Mutating a minibinder against ribonuclease H

The target is ribonuclease H from Pseudomonadota.

Target sequence: MDDTTAAPAASGSGPFVVSTDGASKGNPGPSGWGVVLLEAGVVKFAGGGFIGSQTNQVAELVAAIEGLSRVPEGAQVELQSDSQYTLKGLTEWRAGWERNGWRNSTGGPVANKEYWQRLFALADKRKVTTRKVKGHSGDPLNERADALANKGVASRAALVLE

Starting binder: MSEIERILYEIKKDIEEAIEEVEAAMQKAKAAIKLTSGKKLKKALKDVLQGLIGIDADLFNAKFKTVMAIDAAKKQ

The predicted pose of the binder on its target:
Amino acid sequence: MDDTTAAPAASGSGPFVVSTDGASKGNPGPSGWGVVLLEAGVVKFAGGGFIGSQTNQVAELVAAIEGLSRVPEGAQVELQSDSQYTLKGLTEWRAGWERNGWRNSTGGPVANKEYWQRLFALADKRKVTTRKVKGHSGDPLNERADALANKGVASRAALVLE
Amino acid sequence: MSEIERILYEIKKDIEEAIEEVEAAMQKAKAAIKLTSGKKLKKALKDVLQGLIGIDADLFNAKFKTVMAIDAAKKQ
């Protein structure tokens, strides 16, 4: 078990680029995450893992959490994802949720609140910018993250490496 | 494709169109805020924008639940 992120797969101060992608076979269904982390253009981590039966949305959030957790605190990092859900939460929805006590527009609880709170805590300890990529666009880092997420699902292992 | 699957795909398309309209309204609200110097009006416009942002997030959740329902329908 590797709960220390060996933890900071990267040890320098950056700049960092992290590509993340989630995968699931069904929604919900067997799910995984994939991460490729670069420091100054050099791959420092490329891996994925299985996370049991989850929704697509949870898989994407877990991928971002796994990615940012491997970036040293205080570092500048560009988070690359094809998940509008993940990126809009980070750039658009967060402030409203925190101001209104994590309630949606009908007064019910915001979905996936605990995953969002973990992601926001990780982001707050870094200097995060975001970049939206299109899935299957030929973006090499996104394709690698996608493959690693699927490798996680297929292996059913908590951690697989590229 | 079953009739239920077809209906669910139509619902998903309608939600996607609603997201586009809400996001366009959000951009208009942001523009109006930049044009406003009055304190009361700026607060009112920020309240409008906040409401739209909440709806945008809820529409994304509704879309995802529709996708889950499509997956369930395919398994029948």

All structures and binding effects described here are computed predictions, plausible but not measured.

The first variant, I53->F, underperformed the starting design in silico by a wide margin. I53, on the binder's second helix, had rested against target W93, whereas the variant could not be placed reliably on the target. Phenylalanine is normally a reasonable neighbor for tryptophan, and the contacts did not explain the result.

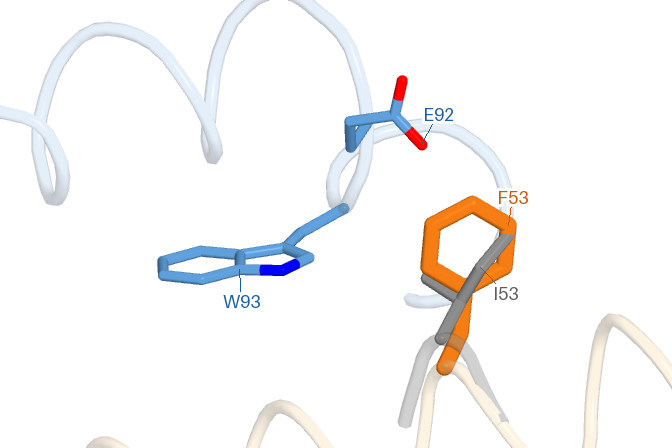
I53->F overlaid on the parent's pose near target E92 and W93, with the old side chain gray, the new one orange and target residues blue. Only one of the repeated predictions is pictured each time, with dashes for its possible hydrogen bonds; some don't hold up in repeat predictions, and the text doesn't count them.

Q50->S performed about level with the parent, still the starting design. On the second helix, glutamine had both leaned on target R99 and hydrogen-bonded to it. Serine kept just the hydrogen bond, so the extra surface of the longer side chain apparently added little. The mutation was not kept.

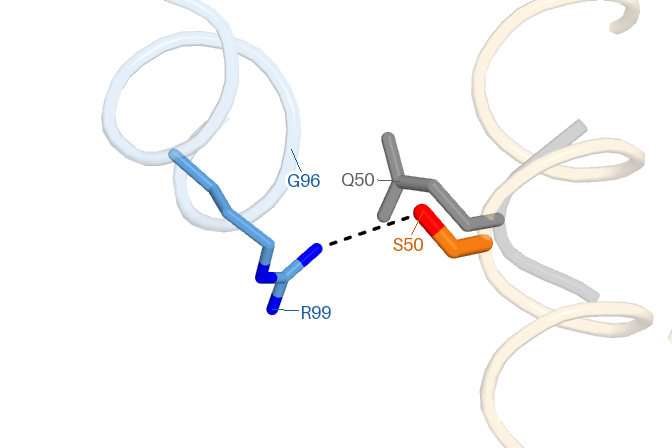
Q50->S near target G96 and R99.

D56->K badly underperformed, leaving no dependable model of the complex. Binder D56, midway along the second helix, had formed a salt bridge with target K88 and a hydrogen bond with target W93. Lysine cannot accept that hydrogen bond, and it probably turned the attraction to K88 into repulsion.

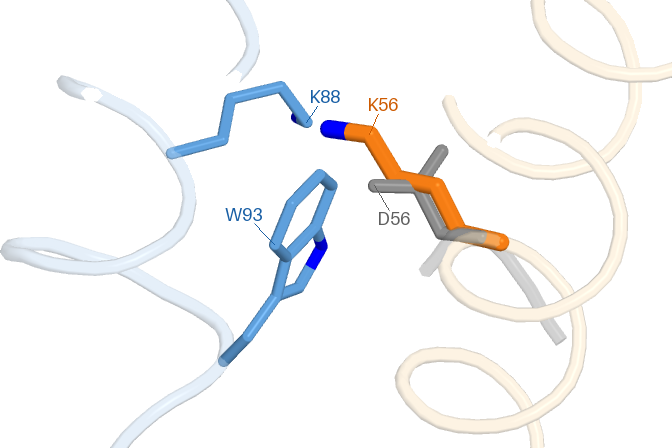
D56->K overlaid on the parent's pose, with target K88 and W93.

The combination D56->Y + F60->E + M68->Y also underperformed heavily, with no credible binding mode. Besides removing the aspartate, it replaced the F60 ring that lay against target Q84, K88 and W93, and the methionine that touched target N27 and T55. With all three changed together, the loss could not be assigned to any one.

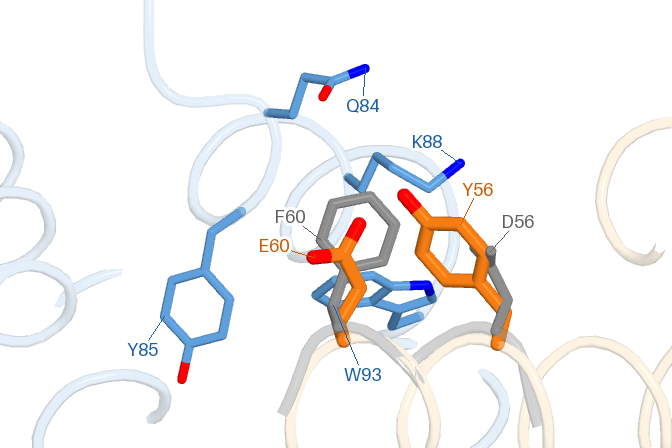
D56->Y and F60->E overlaid on the parent's pose, with target Q84, Y85, K88 and W93.

With D58->N, the binder severely underperformed in silico. D58, also on the second helix, had sat against the target loop at N104 and S105, hydrogen-bonding to both the side chain and backbone of S105. The variant had no well-defined placement. Asparagine is nearly the same shape but is neutral and swaps an acceptor oxygen for a donor group, suggesting that this loop favors the carboxylate itself.

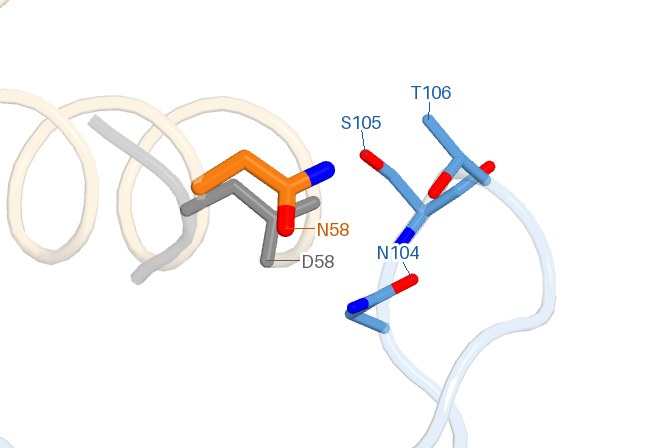
D58->N overlaid on the parent's pose, with target N104, S105 and T106.

F60->Y made little difference in silico and was not adopted. Tyrosine lay against target Q84, K88 and W93 just as phenylalanine had, so the site seemed to accept either ring. Elsewhere, binder M26 and I53 came into contact with target E92, while binder Q50 lost its hydrogen bond to target R99.

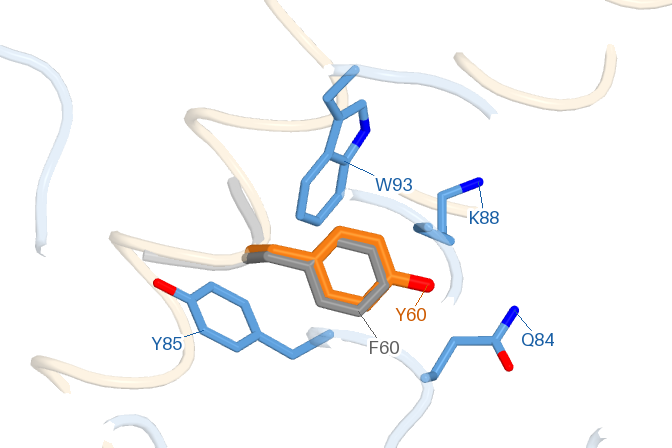
F60->Y among target Q84, Y85, K88 and W93.

Q50->K underperformed the parent by a long way, and its position on the target was uncertain. The mutation put a positive charge where glutamine had hydrogen-bonded to target R99. Since neutral serine had been tolerated, repulsion from the arginine was a likelier cause than the loss of glutamine.

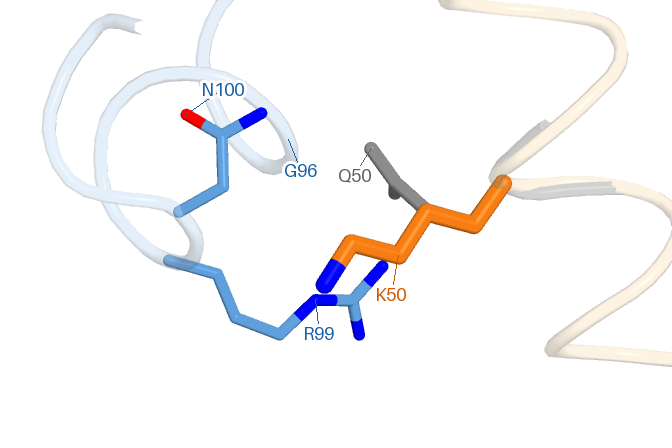
Q50->K overlaid on the parent's pose, with target G96, R99 and N100.

The charge reversal E23->K underperformed sharply. From the binder's first helix, E23 had made a salt bridge to target K88, the same lysine that paired with binder D56. No trustworthy complex emerged, plausibly because a positive side chain now faced K88.

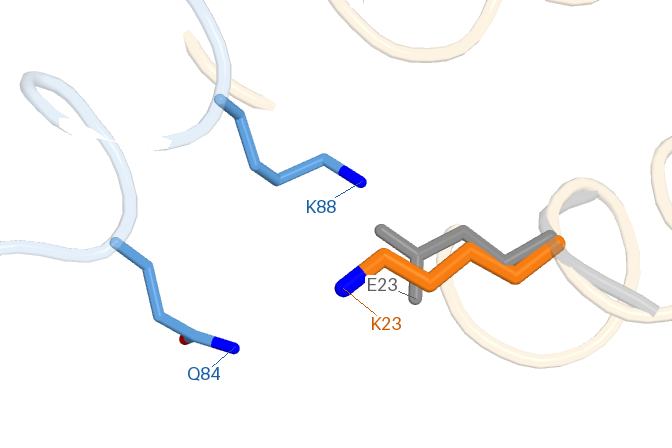
E23->K overlaid on the parent's pose, with target Q84 and K88.

D56->V greatly underperformed in silico, again without a reliable placement. Valine is small and uncharged, but it can neither pair with target K88 nor hydrogen-bond to target W93. This suggested that avoiding a positive charge was not enough, and that the aspartate's own interactions mattered.

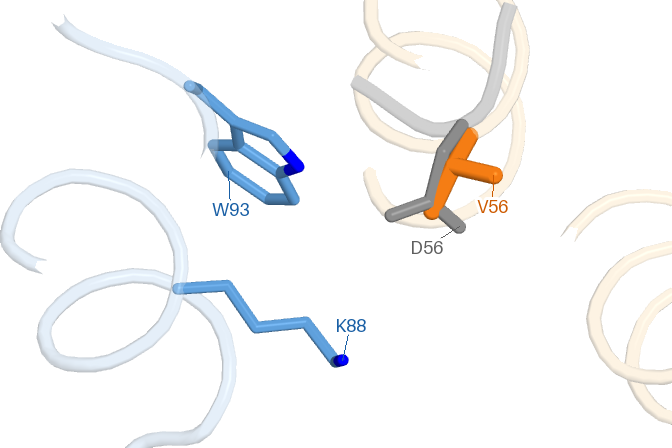
D56->V beside target K88 and W93.

For E23->R, the result was marked underperformance and no convincing complex. Arginine differs from lysine in reach and hydrogen bonding, but likewise replaces the salt bridge to target K88 with a like charge. That shared charge was the simplest reading of both results.

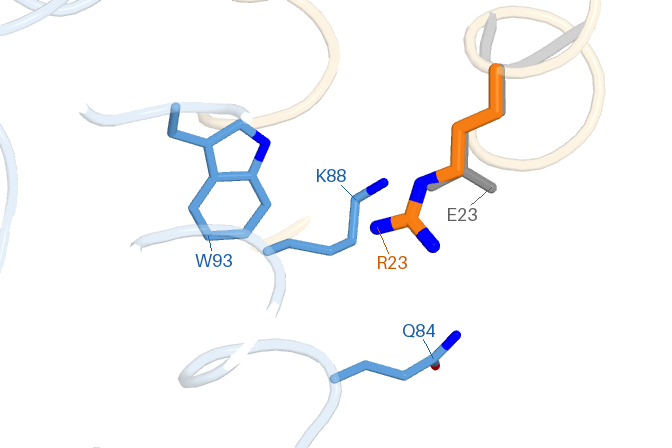
E23->R overlaid on the parent's pose, with target Q84, K88 and W93.

M68->Q outperformed the starting design in silico and became the parent. Near the end of the second helix, methionine had touched target N27 and T55, while glutamine retained only N27. An amide may suit these polar loops better than a greasy side chain, although no new contact accounted for the gain.

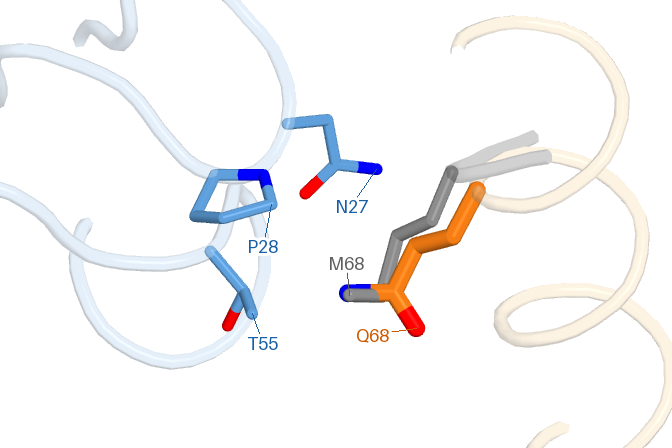
M68->Q near target N27, P28 and T55.

Added to that parent, F64->E outperformed it and was carried forward. Phenylalanine, a turn before binder Q68, had lain against target Q57 and Y85. Glutamate stayed against Q57, gave up Y85 and made a hydrogen bond to target N27. Meanwhile binder F60 picked up Y85, and binder E23 and D56 settled against target K88 and W93, respectively. The amide-rich patch apparently preferred a hydrogen-bond acceptor to an aromatic ring.

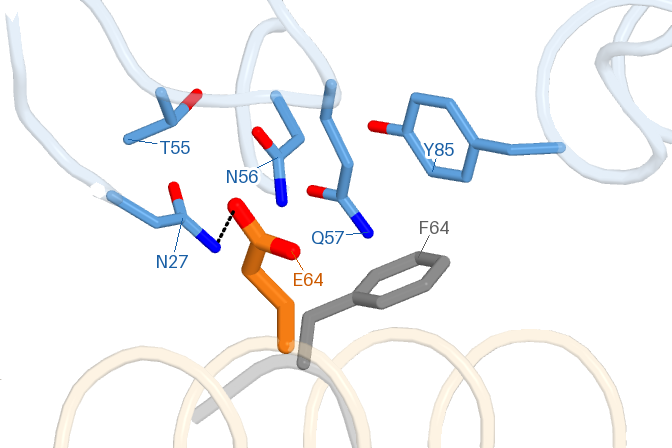
F64->E among target N27, T55, N56, Q57 and Y85.

D56->L drastically underperformed the new parent and could not be modelled on the target with any certainty. By now the aspartate lay against target W93 as well as hydrogen-bonding to it and pairing with target K88. Leucine offers nonpolar surface but neither polar interaction, so, as with valine, hydrophobic contact seemed a poor substitute.

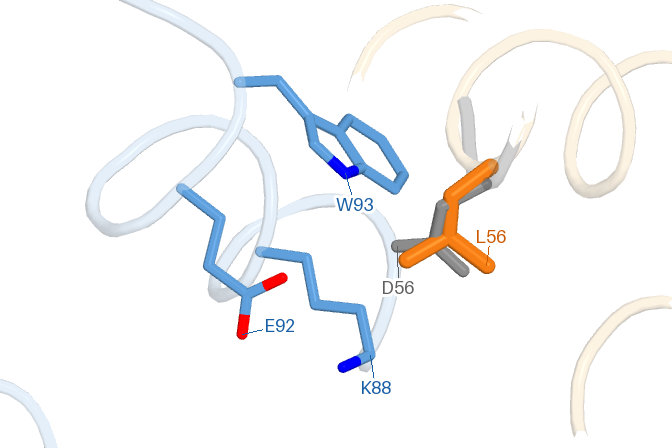
D56->L near target K88, E92 and W93.

V67->E outperformed in silico, joining Q68 and E64 in the parent. Valine, late in the second helix, had rested on target N27, whereas glutamate only grazed target N27 and N56. The contacts offered no clear explanation. Glutamate may be more comfortable at this polar edge, and it generally favors a helix more than valine does.

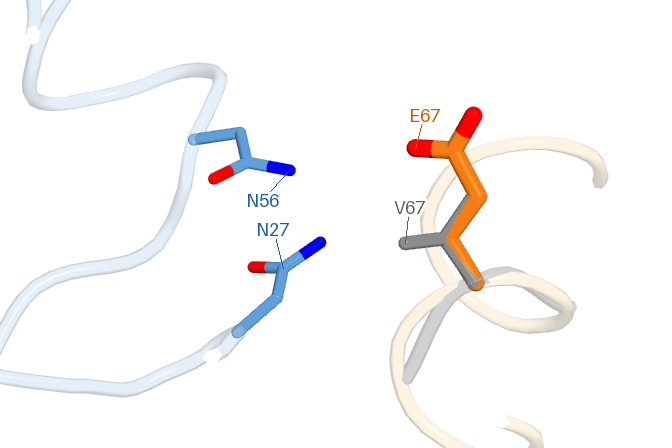
V67->E near target N27 and N56.

A57->S neither outperformed nor underperformed appreciably, so alanine stayed. Both small side chains sat against target W93 from the middle of the binder's second helix, and the added hydroxyl gained no hydrogen bond to the target.

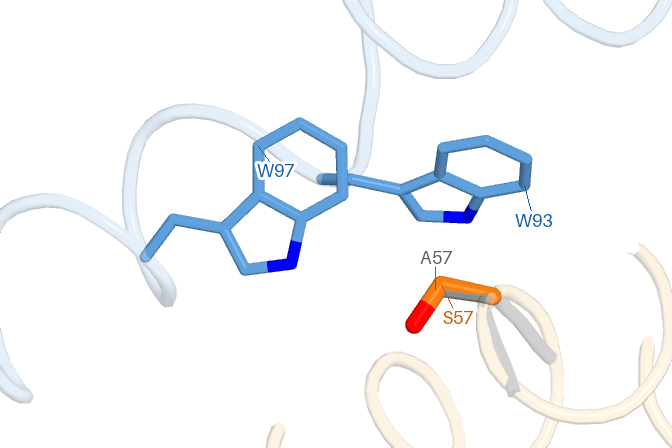
A57->S beside target W93 and W97.

I53->F, tried again on the current parent, roughly tied with it in silico and was not retained. The ring kept isoleucine's contact with target W93 and also reached target E92, while binder D56 came close to the like charge of E92. These effects may have cancelled. The contrast with the earlier attempt showed that the mutation depended on its background, perhaps because the changes at binder positions 64, 67 and 68 had steadied the complex.

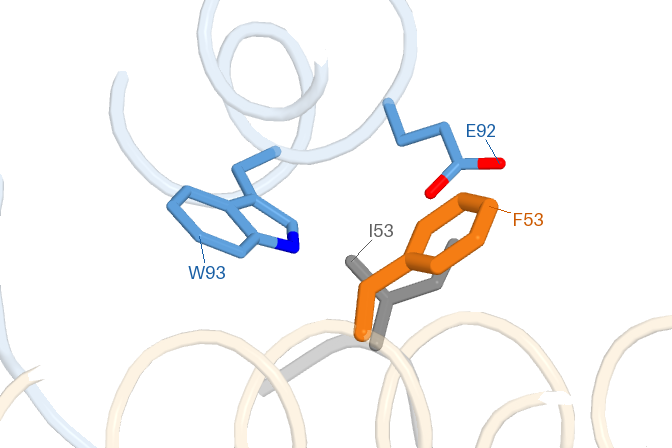
I53->F beside target E92 and W93.

Together, V22->T + M26->I + I53->F outperformed the parent and replaced it. On the first helix, position 22 made no lasting target contact before or after, and position 26 only brushed target E92 with either side chain. F53 again spanned target E92 and W93. Binder D56 gained contact with target K88, though both it and binder E23 now lay near the negative E92. Since I53->F alone had been neutral on this parent, the gain presumably needed one or both first-helix mutations, possibly in concert with F53. The contacts did not show which.

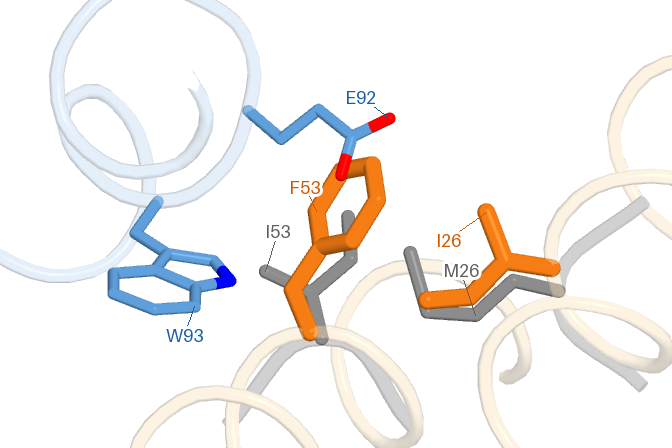
I53->F and M26->I near target E92 and W93.

E64->K underperformed that parent by a large margin and was dropped. In the parent, glutamate hydrogen-bonded to target N27 and T55 and to the backbone of target N56 and Q57. Lysine still touched T55 and Q57 but lost all those bonds. Binder E23 gained contact with target K88 and was no longer close to E92, which did not compensate. Backbone NH groups need an acceptor, which probably explains why glutamate did better here than either lysine or phenylalanine.

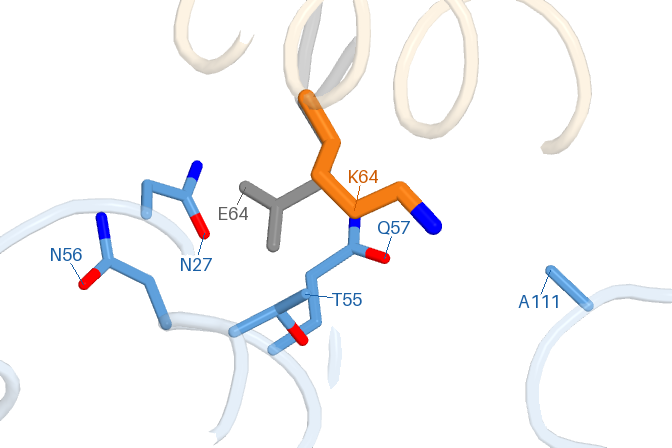
E64->K among target N27, T55, N56, Q57 and A111.

The best design overall carried V22->T + M26->I + I53->F + F64->E + V67->E + M68->Q. It far outperformed the starting binder in silico and had a confidently predicted interface.

Final binder: MSEIERILYEIKKDIEEAIEETEAAIQKAKAAIKLTSGKKLKKALKDVLQGLFGIDADLFNAKEKTEQAIDAAKKQ

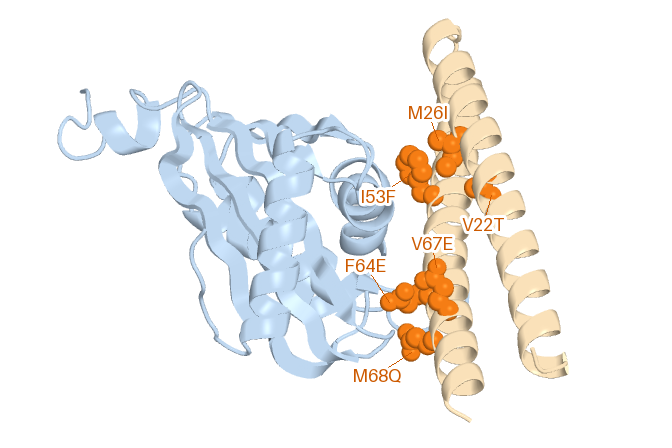
The final complex, with the target pale blue, the binder pale orange and side chains that differ from the start shown as orange spheres.

For this target, the predictions favor a binder with well-placed carboxylates around a compact nonpolar center. Binder E23 and D56 pair with target K88, with D56 also hydrogen-bonding to W93. Binder D58 holds the target's S105 loop, and binder E64 engages target N27 and the stretch from T55 to Q57. The center, built around target W93, takes isoleucine or, in the right background, phenylalanine at binder position 53, a small residue at 57, and phenylalanine or tyrosine at 60.

Near target N27, the predictions prefer polar side chains, namely glutamate at binder position 67 and glutamine at 68. Binder K30 pairs with target E92 and binder D71 hydrogen-bonds to the backbone of target N27, though neither was varied. T22 and I26 were favored only as a set with F53.

The changes to avoid, going by predicted binding, are a positive charge at binder positions 23, 50, 56 or 64, a hydrophobic replacement for D56, and even the conservative swap of D58 for asparagine.